Target: luciferase domain-containing protein from Nonomuraea jiangxiensis (the sequence may be one domain of it): MGRVTRRHPAVREPAFPYAAQAIDSLRSWPALAPAHHDNGVVFTAEDREIVRFNGRGTAHLHLTRPVLDRLMDVLAKSVHLGLATEPGWVVISLEDSMDLHALLALVSVAIKANAEPPAEETVTDGMTSRG
Starting binder, the first incumbent: DEEEILKYYFEYLIKFNQKLLNGDDDSSEFLAILISLANNISKFSSPAAIILYLLIKLLIDEFKEKLKKKKKKK

Modelled complex:
């Protein structure tokens, strides 16, 4: 005889509703392409990773070093934003609707930042420096 | 109603950044709008308002730089 656990199928609901809402919103953005893994979603723009969701209530966002340097003072004072271990990346906790709106605005900045050539590329070409 | 204002302005910035990625020609009108947004929220001191203000300032600086580059190339 089959041994049946007495469990019924659980109602599927997001454990992290603001991360789920962020993912749903970002799917509609034409600049982004989603890539799936088991419990996570990564959105890329032109093969550059912009934002990662790991199946929890946080998002990892690639702001790039130049943007991060401009925002460092705010990031250091926020309990909802922190530095990630990867250079140029931040972590944001998505605990309320304002976190969601801030994340989406930050993603739009990150897309632009990743589309621009880095300042070191300009120095390599020598157009803006005397070399 | 600070939250509703901030929510609206975050959404506006998202749309504006998307327009810049696709095309950036109506520069002077958008700069005036961005400056107005910064002025409207400068009275708020919440963490979200500070983030929004800095994001607007980033756009203003970036937009001014693009306008200067256009004039220099002429």
């Amino acid at each position: 005889m089959g041994r049946v656990t007495r469990r019924h199928p659980a109602v599927r609901e997001p454990a992290f509703p603001y991360a789920a809402q962020a993912i749903d919103s970002l799917r509609s953005w034409p600049a982004l392409a989603p890539a799936h893994h088991d419990n996570g979603v990564v959105f890329t723009a032109e093969d550059r990773e912009i934002v990662r969701f790991n199946g929890r209530g946080t998002a990892h966002l690639h702001l790039t070093r130049p943007v991060l340097d401009r925002l460092m003072d705010v990031l250091a004072k926020s309990v909802h934003l922190g530095l990630a271990t990867e250079p140029g990346w931040v972590v944001i906790s998505l605990e309320d609707s304002m976190d969601l709106h801030a994340l989406l605005a930050l993603v739009s900045v990150a897309i632009k930042a990743n589309a621009e050539p880095p300042a070191e590329e300009t120095v390599t070409d020598g157009m803006t420096s005397r070399g | 109603d600070e939250e509703e204002i901030l929510k609206y302005y975050f959404e506006y910035l998202i749309k504006f950044n998307q327009k810049l990625l696709n095309g950036d020609d109506d520069s002077s009108e958008f700069l005036a709008i961005l400056i107005s947004l910064a002025n409207n929220i400068s009275k708020f001191s919440s963490p979200a308002a500070i983030i929004l203000y800095l994001l607007i300032k980033l756009l203003i600086d970036e937009f001014k730089e693009k306008l200067k580059k256009k004039k220099k190339k002429k």

Every structure and every verdict on binding below is computed; none of it has been measured.

## Trial 1: positions 17 and 62

How do two swaps, N to D at position 17 in the binder's helix 1 and E to Y at position 62 in its helix 3, alter the interaction with the target?

Prediction: the interaction is greatly diminished, so the incumbent stays. In the incumbent, N17 hydrogen-bonds to the target's S108 and touches K112, while E62 forms a salt bridge with K112. The mutant has no reliable modelled pose, so its contacts can't be read. One likely factor is that tyrosine lacks the negative charge that pairs with K112.

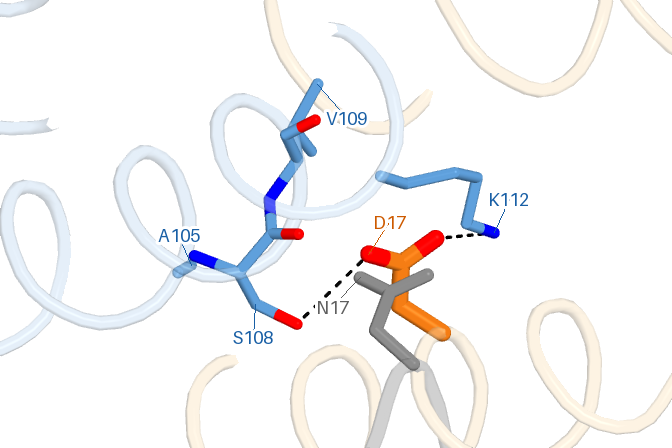
N to D at position 17, with target residues A105, S108, V109 and K112; the old side chain is gray, the new one orange and the target blue. Only one of the repeated predictions is pictured each time, with dashes for its possible hydrogen bonds; the text goes by what most predictions agree on, which may be fewer bonds.

## Trial 2: positions 21 and 48

Would a mutant with L to I at position 21 (helix 1) and A to S at position 48 (helix 3) bind the target more weakly than the incumbent, or more strongly?

Prediction: much more weakly, most likely, and the incumbent stays. L21 rests against the target's I111 and K112; I21 keeps only I111. S48 still meets M98, as A48 did. Elsewhere, binder N17 loses its packing against K112, and binder K66 comes near that same lysine. Two positive charges close together may be part of the cost.

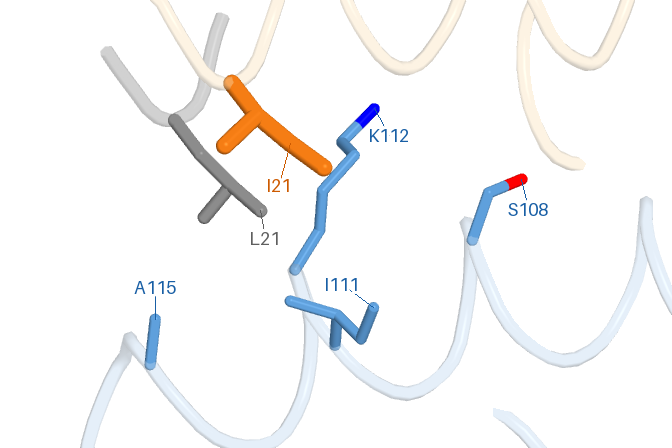
L to I at position 21, with target residues S108, I111, K112 and A115.

## Trial 3: positions 3 and 20

Would a mutant with E to T at position 3 and L to F at position 20, both in helix 1, outcompete the incumbent for the target?

Prediction: no, plausibly it would lose by a wide margin, and the incumbent stays. E3 lies against the target's M98 and L20 against K112. The model finds no dependable placement for the mutant, so neither new contact is known. Threonine is shorter than glutamate and may reach M98 less well, but the two swaps can't be told apart.

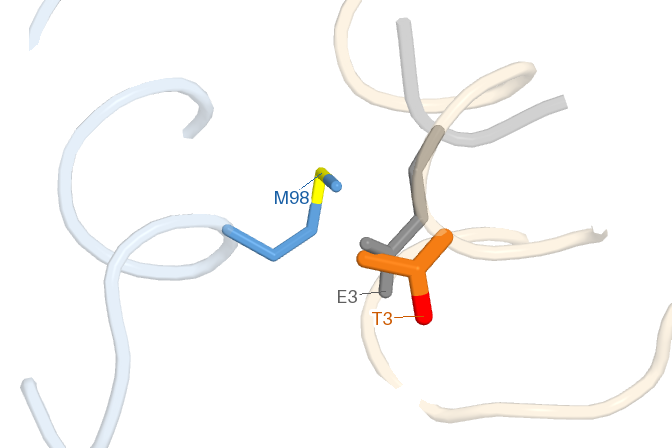
E to T at position 3, with target residue M98.

## Trial 4: positions 14 and 18

How does a mutant with I to A at position 14 and Q to L at position 18, both in helix 1, compare with the incumbent?

Prediction: it probably outperforms the incumbent, and both swaps are carried forward. I14 touches the target's W29, L104, A105 and S108; the smaller A14 keeps only W29. Q18 has little more than a glancing contact with W29, whereas L18 settles against it. A nonpolar leucine probably suits tryptophan better than a polar glutamine does, though the pair was tested only together.

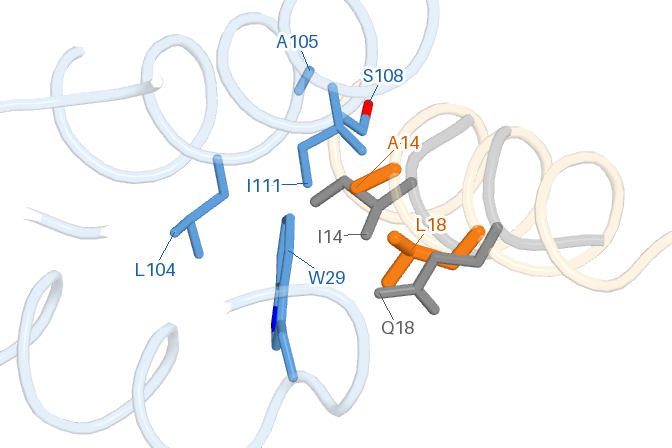
I to A at position 14 and Q to L at position 18, with target residues W29, L104, A105, S108 and I111.

## Trial 5: positions 14 and 55

How do the swaps A to L at position 14 (helix 1) and L to K at position 55 (helix 3) alter the interaction between binder and target?

Prediction: the interaction is greatly diminished, and the incumbent stays. A14 sits on the target's W29, and L55 on A105 and L106. With both swaps the predicted complex loses its definition, leaving no contacts to compare. A charged lysine is probably a poor match for the nonpolar A105 and L106.

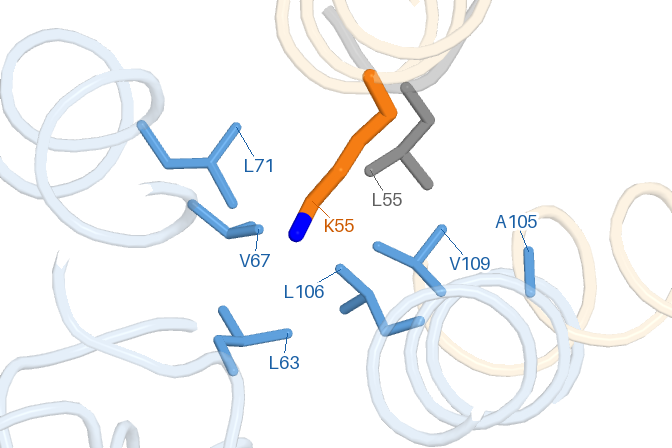
L to K at position 55, the mutant laid onto the incumbent's pose, with target residues L63, V67, L71, A105, L106 and V109.

## Trial 6: positions 17 and 62

Would a mutant with N to D at position 17 and E to D at position 62 bind more strongly than the incumbent, or more weakly?

Prediction: much more weakly, most likely, and the incumbent stays. N17 now hydrogen-bonds to both S108 and K112 of the target, and E62 keeps its salt bridge with K112. The mutant's pose can't be trusted. Both new residues are negative, which ought to suit K112, so the old contacts don't explain the size of the loss.

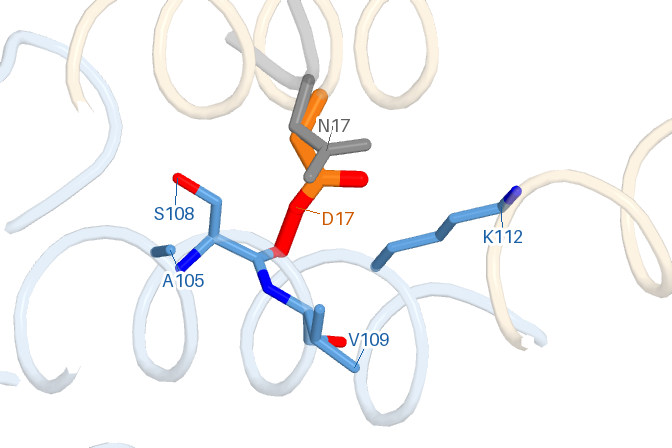
N to D at position 17, with target residues A105, S108, V109 and K112.

## Trial 7: positions 6 and 18

Would a mutant with L to A at position 6 and L to K at position 18, both in helix 1, outcompete the incumbent?

Prediction: no, plausibly it would lose heavily, and the incumbent stays. L6 covers the target's M98, and L18 lies on W29. No credible pose emerges for the mutant. Alanine offers M98 less nonpolar surface, and lysine brings a charge to a spot where leucine fits; either could contribute.

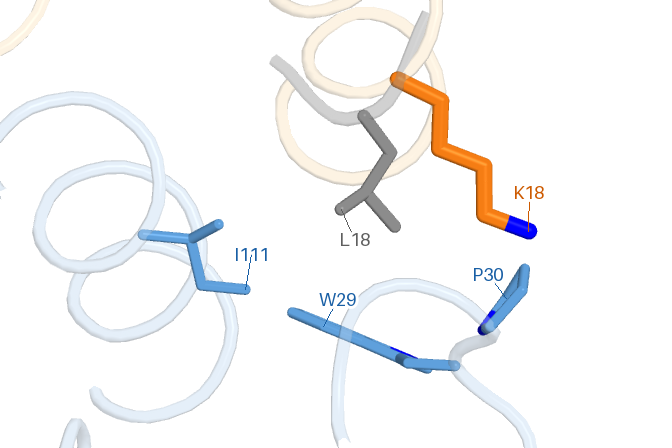
L to K at position 18, the mutant laid onto the incumbent's pose, with target residues W29, P30 and I111.

## Trial 8: positions 10 and 47

How does a mutant with F to N at position 10 (helix 1) and P to G at position 47 (helix 3) compare with the incumbent?

Prediction: it probably underperforms the incumbent by a large margin, and the incumbent stays. F10 reaches four target residues, M98, H101, A102 and A105, while P47 only grazes K77 and S78. The mutant's binding mode is left unresolved. Replacing a large aromatic ring with a small polar side chain probably costs much nonpolar contact.

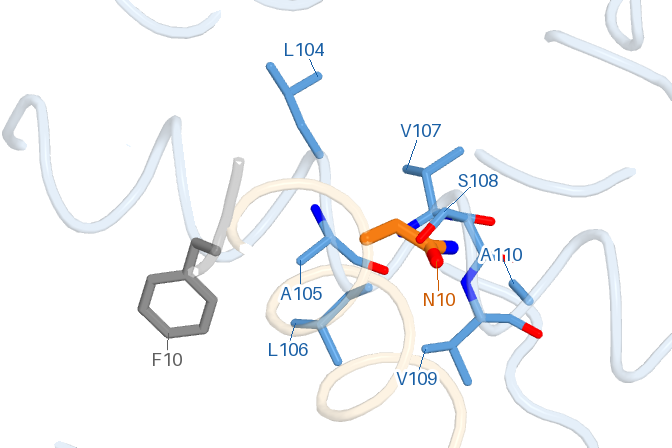
F to N at position 10, the mutant laid onto the incumbent's pose, with target residues L104, A105, L106, V107, S108, V109 and A110.

## Trial 9: positions 3 and 20

How do the swaps E to K at position 3 and L to F at position 20 alter the interaction between binder and target?

Prediction: the interaction is greatly diminished, and the incumbent stays. Yet K3 still meets the target's M98, as E3 did, and F20 still meets K112, as L20 did. Binder E62 even adds packing against K112. These contacts don't explain the drop.

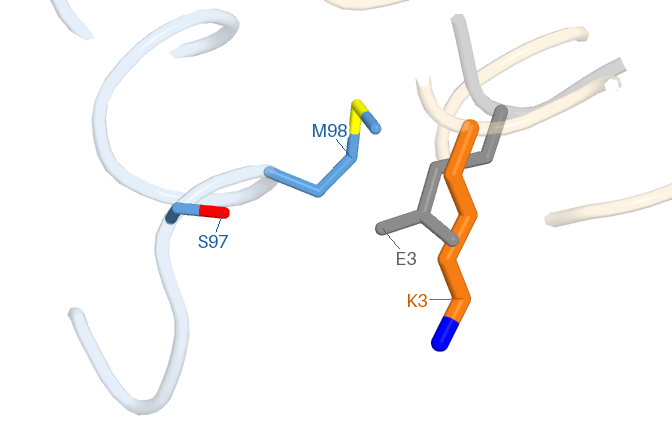
E to K at position 3, with target residues S97 and M98.

## Trial 10: positions 3 and 14

Would a mutant with E to T at position 3 and A to F at position 14 bind more weakly than the incumbent, or more strongly?

Prediction: much more weakly, most likely, and the incumbent stays. E3 touches the target's M98 and A14 touches W29; the mutant's own contacts are lost in an uncertain model. Phenylalanine is far bulkier than alanine and may not fit at position 14.

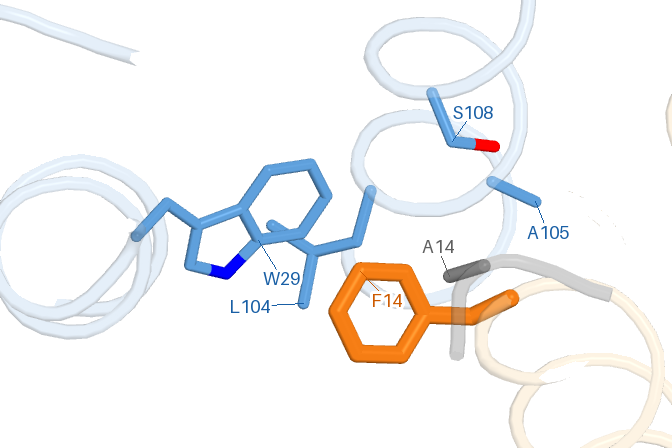
A to F at position 14, with target residues W29, L104, A105 and S108.

## Trial 11: positions 11 and 50

Would a mutant with E to D at position 11 (helix 1) and I to Q at position 50 (helix 3) outcompete the incumbent?

Prediction: yes, plausibly it would, and both swaps are carried forward. E11 merely packs against the target's H101, while D11 hydrogen-bonds to it. Q50 stays against V74, just as I50 did. The new hydrogen bond is a reasonable explanation, but the swaps weren't separated.

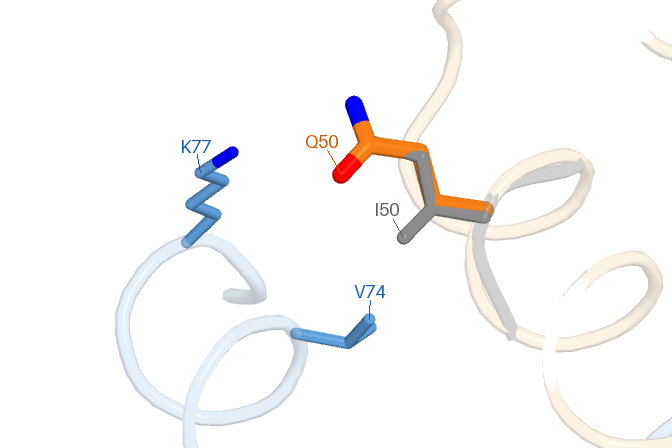
I to Q at position 50, with target residues V74 and K77.

## Trial 12: positions 14 and 18

How does a mutant with A to E at position 14 and L to M at position 18 compare with the incumbent?

Prediction: it probably underperforms the incumbent, which stays. Contacts actually increase: E14 touches the target's L104 as well as W29, and M18 adds S108 and I111 to W29. A charged glutamate beside nonpolar L104 may be costly enough to outweigh them.

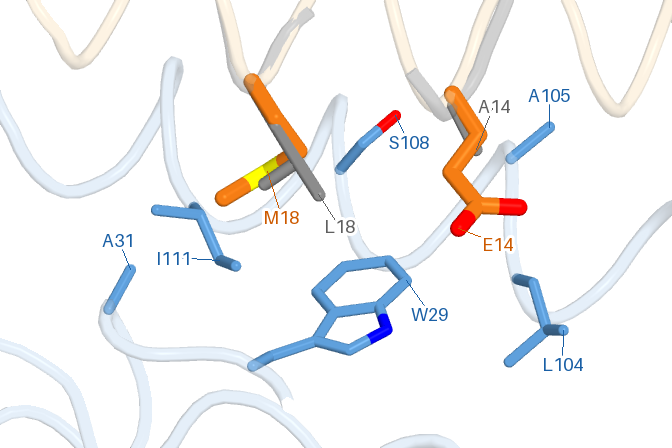
A to E at position 14 and L to M at position 18, with target residues W29, A31, L104, A105, S108 and I111.

## Trial 13: positions 18 and 20

How do the swaps L to A at position 18 and L to I at position 20 alter the interaction between binder and target?

Prediction: the interaction is diminished, and the incumbent stays. L18 packs against the target's W29, but A18 holds no lasting contact. I20 does meet K112 more firmly than L20 did. Alanine is probably too small to replace leucine's nonpolar contact with W29.

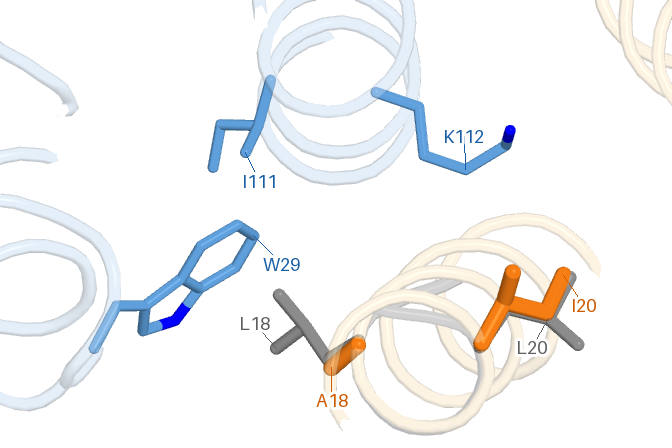
L to A at position 18 and L to I at position 20, with target residues W29, I111 and K112.

## Trial 14: positions 58 and 61

Would a mutant with L to F at position 58 and D to E at position 61, both in helix 3, bind more strongly than the incumbent, or more weakly?

Prediction: much more weakly, most likely, and the incumbent stays. L58 touches the target's R70; F58 touches V67, R70 and V109. Position 61 has no stable contact before or after. Meanwhile, binder N17 loses its hydrogen bond and packing with K112. The larger phenylalanine may gain its contacts at the expense of that one.

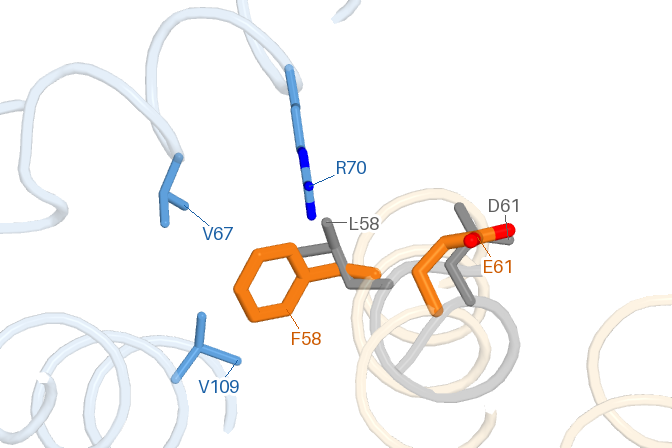
L to F at position 58 and D to E at position 61, with target residues V67, R70 and V109.

## Trial 15: positions 58 and 73

Would a mutant with L to F at position 58 and K to A at position 73, in the binder's final loop, outcompete the incumbent?

Prediction: no, plausibly it would lose by a wide margin, and the incumbent stays. F58 gains the target's V67 and V109 but gives up R70. Position 73 makes no stable contact either way. N17 again loses K112, while binder K66 moves close to it, so like charges may add to the cost.

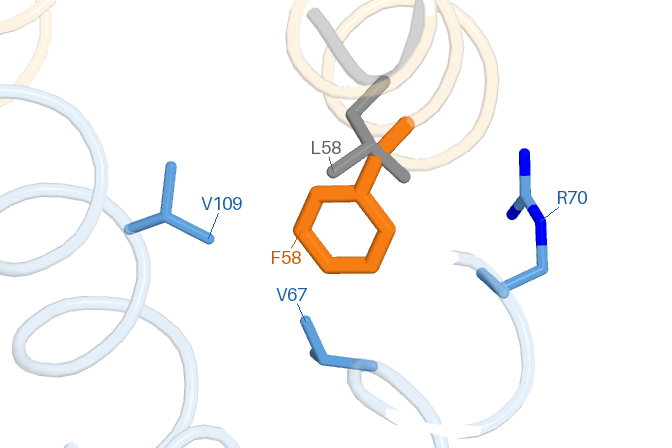
L to F at position 58, with target residues V67, R70 and V109.

## Trial 16: positions 13 and 62

How does a mutant with L to Y at position 13 (helix 1) and E to D at position 62 (helix 3) compare with the incumbent?

Prediction: it probably underperforms the incumbent, which stays. L13 only brushes the target's S108, whereas Y13 packs against A105 and V109. D62 preserves the salt bridge with K112, and N17 gains a hydrogen bond to the backbone of S108. The contacts don't account for this loss.

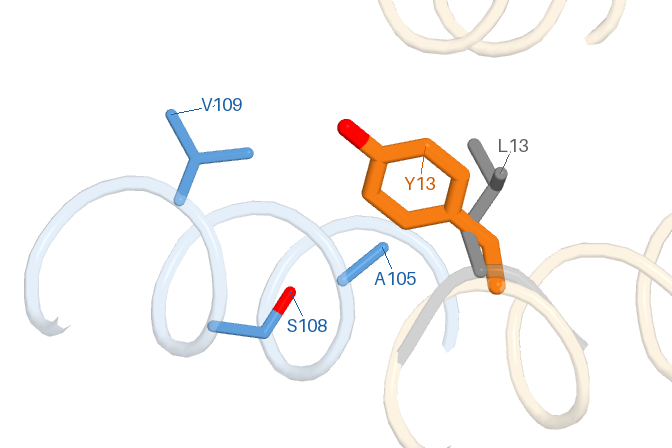
L to Y at position 13, with target residues A105, S108 and V109.

## Which design stands at the end?

The last incumbent carries I to A at position 14, Q to L at 18, E to D at 11 and I to Q at 50. It is predicted to bind far better than the starting binder.

Final binder: DEEEILKYYFDYLAKFNLKLLNGDDDSSEFLAILISLANNISKFSSPAAQILYLLIKLLIDEFKEKLKKKKKKK

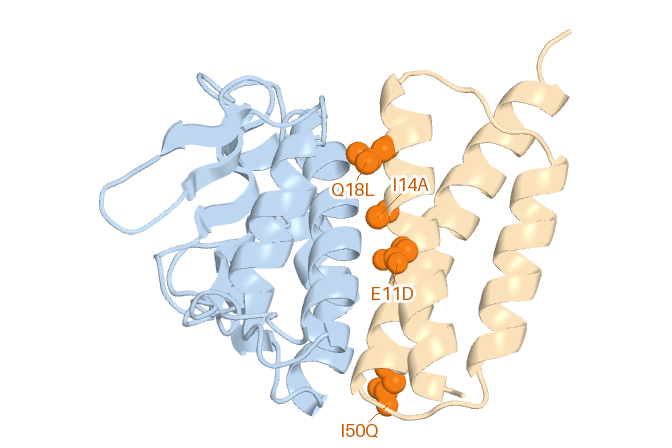
The whole final complex, with the target pale blue, the binder pale orange and the side chains that differ from the start as orange spheres.

## What does this target want from a binder?

The predictions favor two binder helices, 1 and 3, with mostly nonpolar side chains. Every mutant carried two swaps, so these lessons are tentative.

Facing the target's W29, they favor a small alanine at position 14 and a leucine at 18. Larger or charged residues at 14 all lost, as did lysine, methionine and alanine at 18.

Along M98 to L106, large nonpolar residues look valuable: L6, F10 and L55. Polar or charged replacements at 10 and 55 are best avoided. Aspartate at 11 suits H101, and E3 is worth keeping, since both threonine and lysine there lost.

Near S108 and K112, keep N17 and a negative charge at 62. Glutamate is the safer choice there: aspartate can hold the salt bridge, but both mutants carrying it lost. Avoid bringing binder lysines close to K112.

At position 58, leucine is favored over phenylalanine, which lost with two different partners. Position 50 tolerates glutamine against V74. Finally, added contacts alone are a poor guide: several mutants gained them and were still predicted to bind less well.